The target is a DUF2141 domain-containing protein from Flavobacteriaceae, possibly just one domain of it. The site is a patch of strands and surrounding loops, and the binder is a 70-residue, three-helix miniprotein.

Target sequence: MKTLSIIAATLLMSFITNAQNKGDLIISFEDLENSKGEIYIALYEKDNFLRQPTKTNILEVKADNNQVTLNDVTYGEYAISVFQDLNGNKQFDMKDNQMPAEPWAMSGNVNPMQMPTWNDAKFTFDTASKTIPLKL

Starting binder: DDDDEVEIFAEAFRLLRKFLLLVIRGDPESAREFARKVIRYLERRLRKVRNERVRRFIRSFIEFLRSFLQ

Co-folded model of the target and the binder:
Amino acid sequence: MKTLSIIAATLLMSFITNAQNKGDLIISFEDLENSKGEIYIALYEKDNFLRQPTKTNILEVKADNNQVTLNDVTYGEYAISVFQDLNGNKQFDMKDNQMPAEPWAMSGNVNPMQMPTWNDAKFTFDTASKTIPLKL
Amino acid sequence: DDDDEVEIFAEAFRLLRKFLLLVIRGDPESAREFARKVIRYLERRLRKVRNERVRRFIRSFIEFLRSFLQ
């Protein structure tokens, strides 16, 4: 009986130490164009890259607000995609498409002439706090 | 020609951006409906595109959207 209790306590201690493998991921925006609208932030892992994100957030653009913090992010490899929605457009007419006016960006160093890839977009998050600067 | 390539890339990236925004806002039914429309559009566009780099991008994007619908 005592031996089983010691094993259970040891396994529980392992869980506790693994819970400290999380931190704050800060996305900062350089030179925000158009001080209006909302910025949608998506955090991806490899298996959901450009699909349903692991985390999302929205930043309401204001004169004094150029960053967003994603709390409680487990250490690992991620990619970030950001989109500024200037008009709140929820419907899309294929015939009325004009040149895009709405900025978007991605972490890493992606080739703009091809579909974004995980390997080009990914970064490692392994600290209590990390800032990812993006330019829209 | 080069101007057509730039315009087609711009269209495709705008469509990709809109699709991803629909997914991010948590509206997967709208994202699926939009993906189906984009696939039909890109298939028509692909028939008229001769530049192999543009064709490869469009096929890659169609495959991405189809995999989302699976």

Every structure and effect on binding here is a model's presumably reasonable guess, not a measurement. All mutations are in the binder, and each variant is built on and compared with the reference, the best design so far.

Honestly, the I24M/L15R mutant looks like a wash in the prediction. Both positions are on helix 1. Methionine keeps isoleucine's contacts with target Y40, A42 and F83 and adds P53 and T56. R15 retains target M94 but loses F92, and binder Y41 loses M94, so gains and losses may cancel.

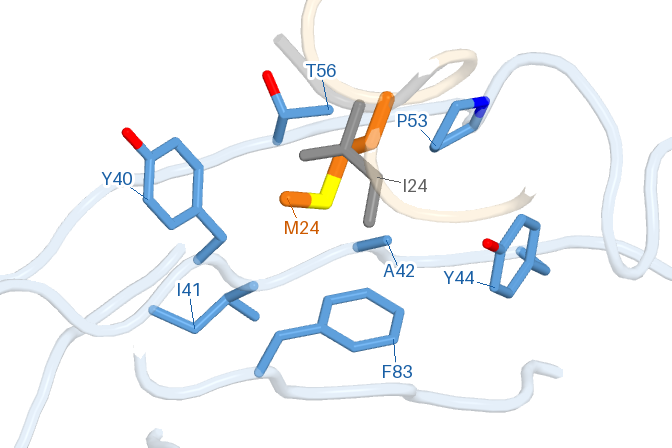
I24M near target Y40, A42 and F83, with the old side chain gray, the new one orange and target residues blue. In every panel, a dashed line is a polar contact in that particular model; the text follows the consensus of the predictions, so the two can differ.

For the E11R/F64Y variant, computed affinity improves. On helix 3, tyrosine preserves the ring's contacts with target L50 and M115 and adds a hydrogen bond to the L50 backbone. On helix 1, E11 had no steady contact and R11 only grazes target N97. The hydrogen bond is the likelier explanation, though it isn't isolated. This becomes the reference.

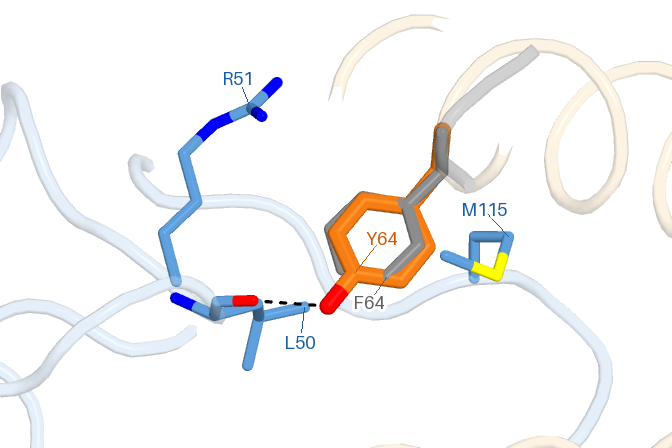
F64Y with target L50, R51 and M115.

Predicted affinity for the K18E/R25K variant stays about the same. On helix 1, position 18 still touches target F92, but its salt bridge to E102 becomes a like-charge pairing. Position 25 stays against target Y40, gives up K90 and the N89 backbone, and finds a salt bridge to D85 and another hydrogen bond to N89. One salt bridge may pay for the other.

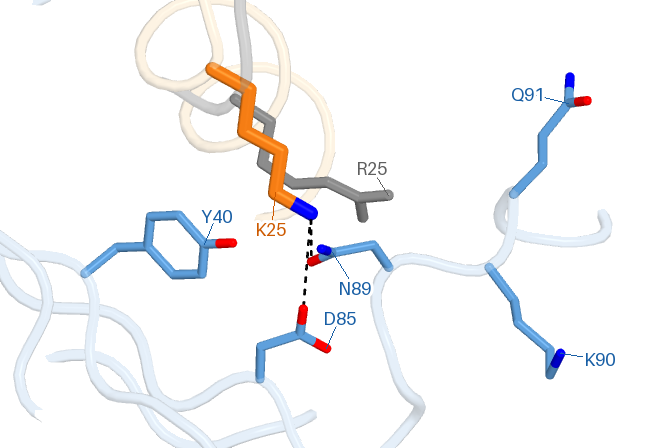
R25K with target Y40, D85, N89 and K90.

Per the model, R25Y/F61I probably lowers affinity. Y25 touches target Y40 and I58 but loses K90 and the N89 hydrogen bond, while binder I24 slips off A42 and F83. On helix 3, the smaller I61 hardly reaches target M115, which phenylalanine rested against. Either change could be responsible.

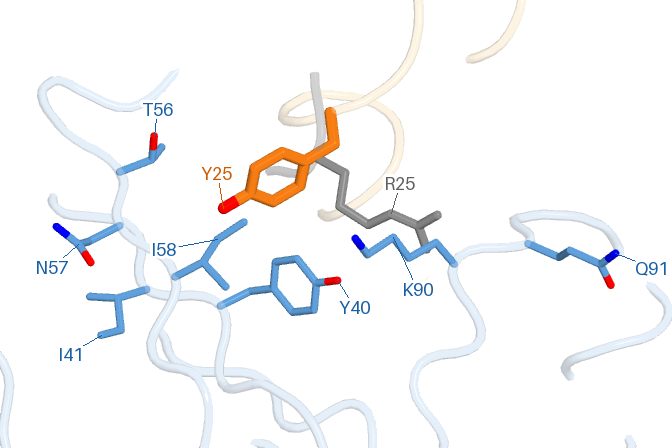
R25Y with target Y40, I58 and K90.

The complex with K18R/F61M is likely no tighter or looser than the reference. R18 keeps target F92 and the E102 salt bridge, adding M99 and a hydrogen bond to the N89 backbone. M61 still meets target M115. Binder R17 and L20 shed some packing, which may offset the additions.

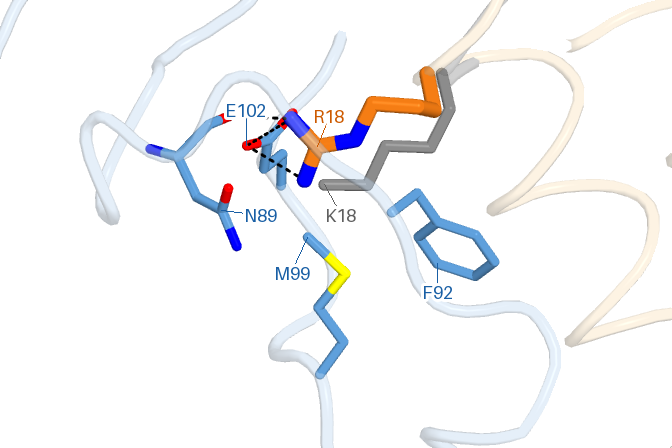
K18R with target N89, F92, M99 and E102.

The I24A/R25Q mutant comes out about even in the model. Alanine leaves only faint contact where isoleucine sat against target Y40, A42 and F83. Glutamine keeps Y40 but loses K90 and the N89 hydrogen bond. The contacts don't explain why this costs so little.

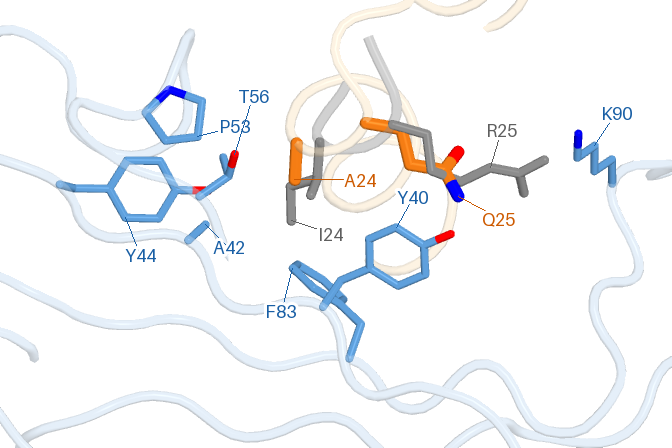
I24A and R25Q with target Y40, A42, F83 and K90.

For the L20I/F57T variant, predicted affinity declines sharply. In the reference, L20 on helix 1 nestles against target L50, F83 and W104, and F57 on helix 3 covers Q114 and M115. The model can't place the mutant reliably, so its contacts are unknown. Beta-branching at 20 or losing the ring at 57 could spoil the hydrophobic fit.

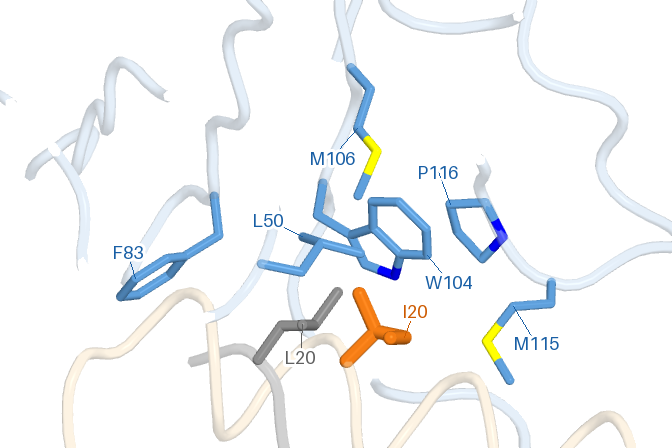
L20I with target L50, F83 and W104.

Predicted affinity for K37Q/Y41M is essentially unchanged. Both original helix 2 residues touch target M94. Methionine maintains that contact while glutamine only brushes it, suggesting some latitude here.

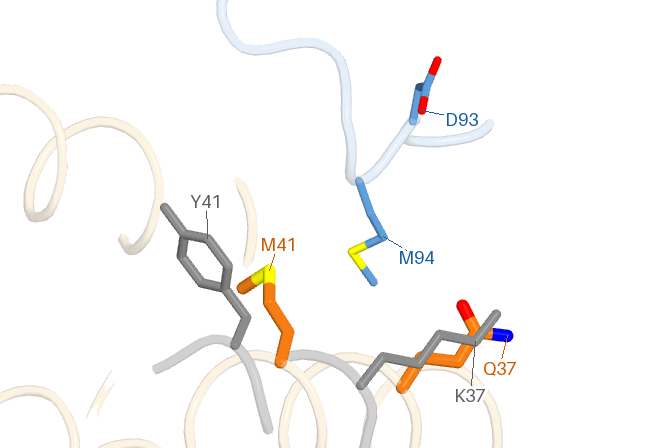
K37Q and Y41M with target D93 and M94.

According to the model, R17A/F61W probably weakens binding. R17 on helix 1 forms a salt bridge with target E102 and hydrogen bonds to the Q84 and E102 backbones. Alanine keeps only the packing with F83 and W104. W61 still touches target M115, though binder L16 no longer does. I suspect the lost polar network, but the bulky tryptophan may contribute.

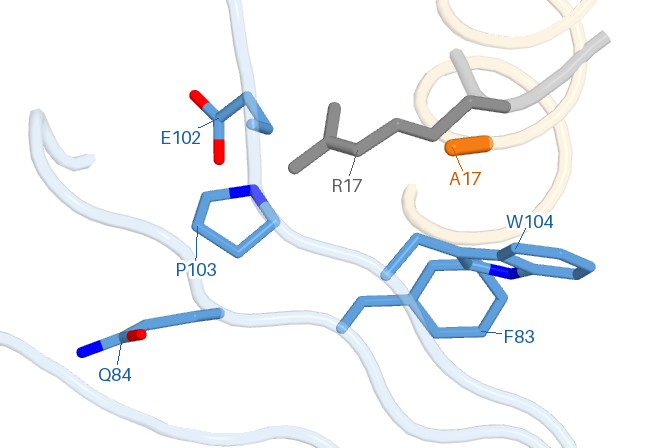
R17A with target F83, Q84, E102 and W104.

The complex carrying Y41L/F61Y is likely much looser than the reference. Leucine scarcely reaches target M94, where tyrosine made steady contact, and Y61 still meets M115. Binder L20 loses target W104, and binder V23 loses R51. A hydroxyl at 61 might disturb the hydrophobic packing, but these modest shifts don't really explain so large a drop.

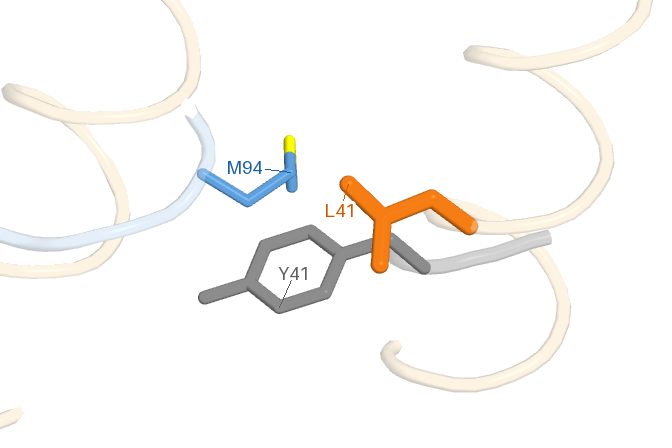
Y41L with target M94.

Honestly, F34L/Y64E looks like a big step backward in the prediction. F34 on helix 2 had rested on target F92, while Y64 supplied L50 and M115 packing plus the backbone hydrogen bond. No trustworthy binding pose emerges. Replacing a ring with a carboxylate beside greasy side chains is a plausible cause, although F34L could share the blame.

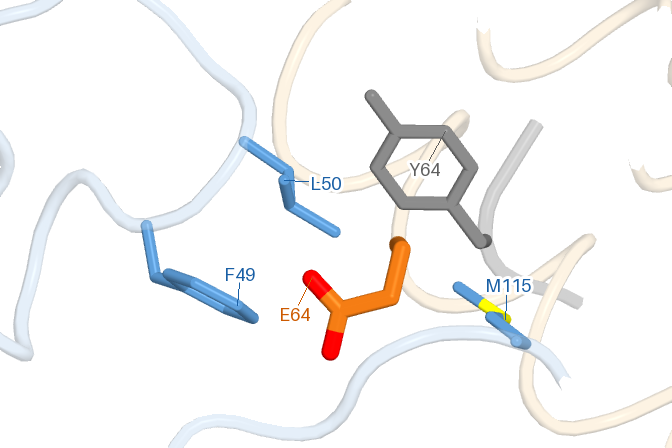
Y64E with target F49, L50 and M115.

For the F13R/R25K variant, modelled affinity improves. On helix 1, position 13 trades contact with target W104 for packing against P112 and a hydrogen bond to its backbone. K25 keeps target Y40 and swaps K90 and N89 for the D85 salt bridge. R25K was neutral alongside K18E, but neither pairing isolates it, so both new polar interactions may help. This is the new reference, retaining R11 and Y64.

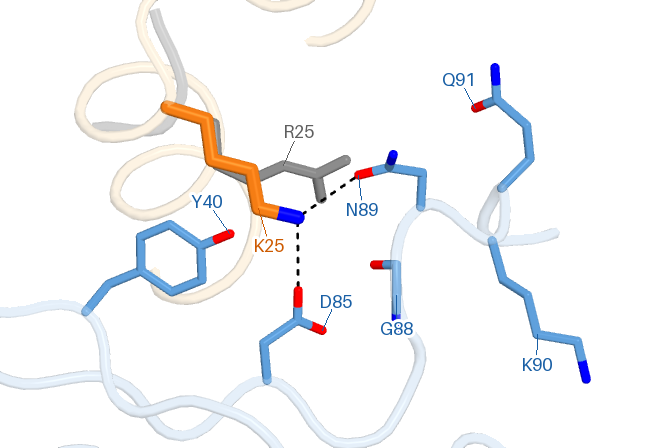
R25K with target Y40, D85, N89 and K90.

Predicted affinity for V23I/I24A stays roughly level. Position 23 on helix 1 shifts from target R51 to P53, while alanine keeps F83 and loses Y40 and A42. Again, a large side chain at 24 seems optional.

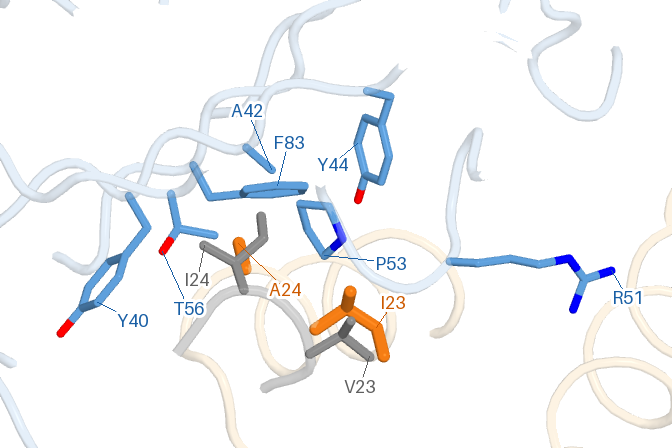
V23I and I24A with target Y40, A42, R51, P53 and F83.

Per the model, P28K/F68Y probably leaves affinity alone. Position 28 on helix 2 has no steady target contact with either residue. On helix 3, tyrosine only skims target R51, which phenylalanine leaned against, so that contact may be minor.

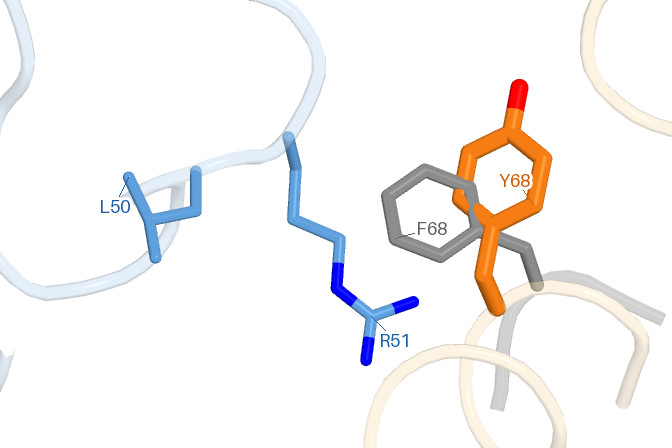
F68Y with target L50 and R51.

The complex bearing R11M/F61L is likely about as tight as the reference. Position 11 exchanges target M99 for glancing contacts with F92 and M94, and leucine takes over phenylalanine's contact with M115. This suggests that neither arginine at 11 nor a ring at 61 is essential.

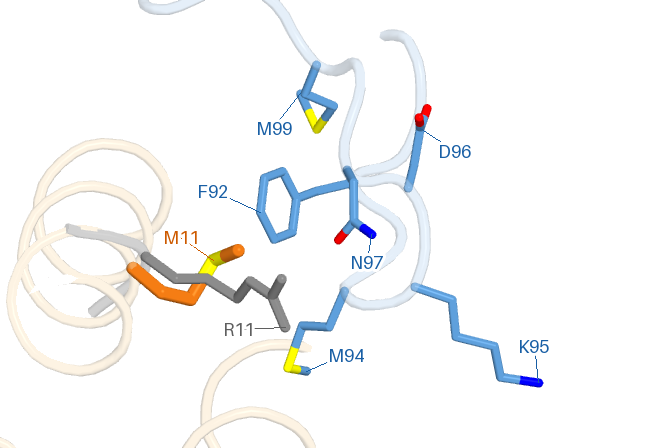
R11M with target F92, M94 and M99.

The I24A/S60D mutant looks like a draw in the model. Alanine again thins the contacts with target Y40, A42 and F83. On helix 3, aspartate makes only slight contact with target M115, where serine had a steady one. Binder K18 picks up target M99, though whether that compensates is unclear.

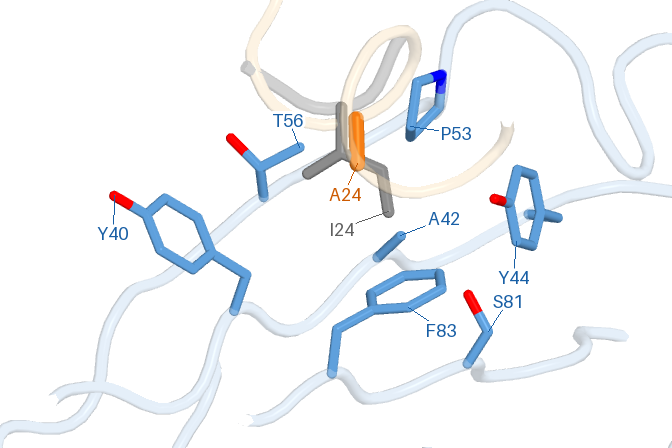
I24A with target Y40, A42 and F83.

For the Y41F/I58L variant, expected affinity holds steady. Dropping the hydroxyl at 41 firms up a marginal contact with target M94, while position 58 on helix 3 has no steady target contact either way. Binder R11 loses target M99, and the small shifts apparently balance.

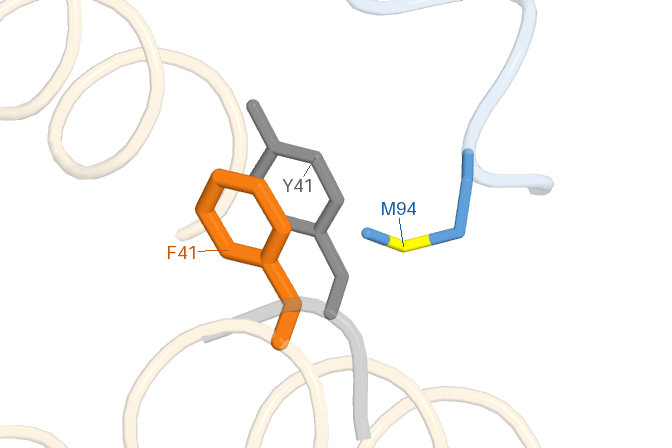
Y41F with target M94.

Predicted affinity for F34V/K37F doesn't move appreciably. Position 34 switches from target M94 to F92, which binder V38 now also touches. F37 grazes M94 much as lysine did. Helix 2 seems able to rearrange its packing here.

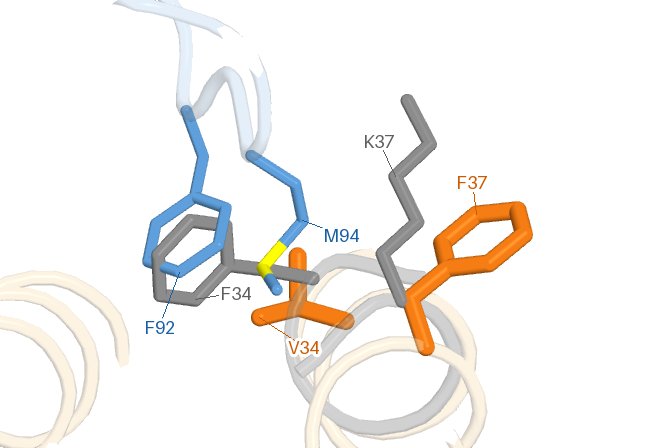
F34V and K37F with target F92 and M94.

The best design overall carries E11R, F13R, R25K and F64Y. It is predicted to bind far better than the start, with a confidently modelled interface.

Final binder: DDDDEVEIFARARRLLRKFLLLVIKGDPESAREFARKVIRYLERRLRKVRNERVRRFIRSFIEYLRSFLQ

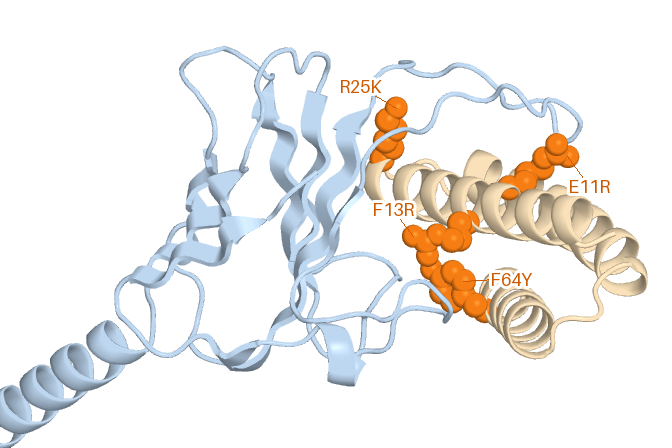
The final complex, with the target pale blue, the binder pale orange and side chains that differ from the start as orange spheres.

So what does this target want? The predictions favor a hydrophobic center, with binder L20 against target L50, F83 and W104, and binder L16, F57, F61 and Y64 around target M115. Leucine or methionine also seems acceptable at 61. Around that center they favor well-placed polar groups: binder Y64 to the target's L50 backbone, R13 to its P112 backbone, R17 to E102 and the nearby backbone, and K25 to D85. Binder positions 11, 18, 24 and 37 look forgiving, and extra contacts there bring no clear gain.

The predictions argue most strongly against L20I/F57T, Y41L/F61Y and F34L/Y64E, and also against R17A/F61W and R25Y/F61I. Since these come as pairs, individual blame is uncertain. The cautious reading is to preserve the hydrophobic shapes at 20 and 57, keep arginine at 17, and avoid an acid at 64, tyrosine at 25, and branched isoleucine or larger rings at 61.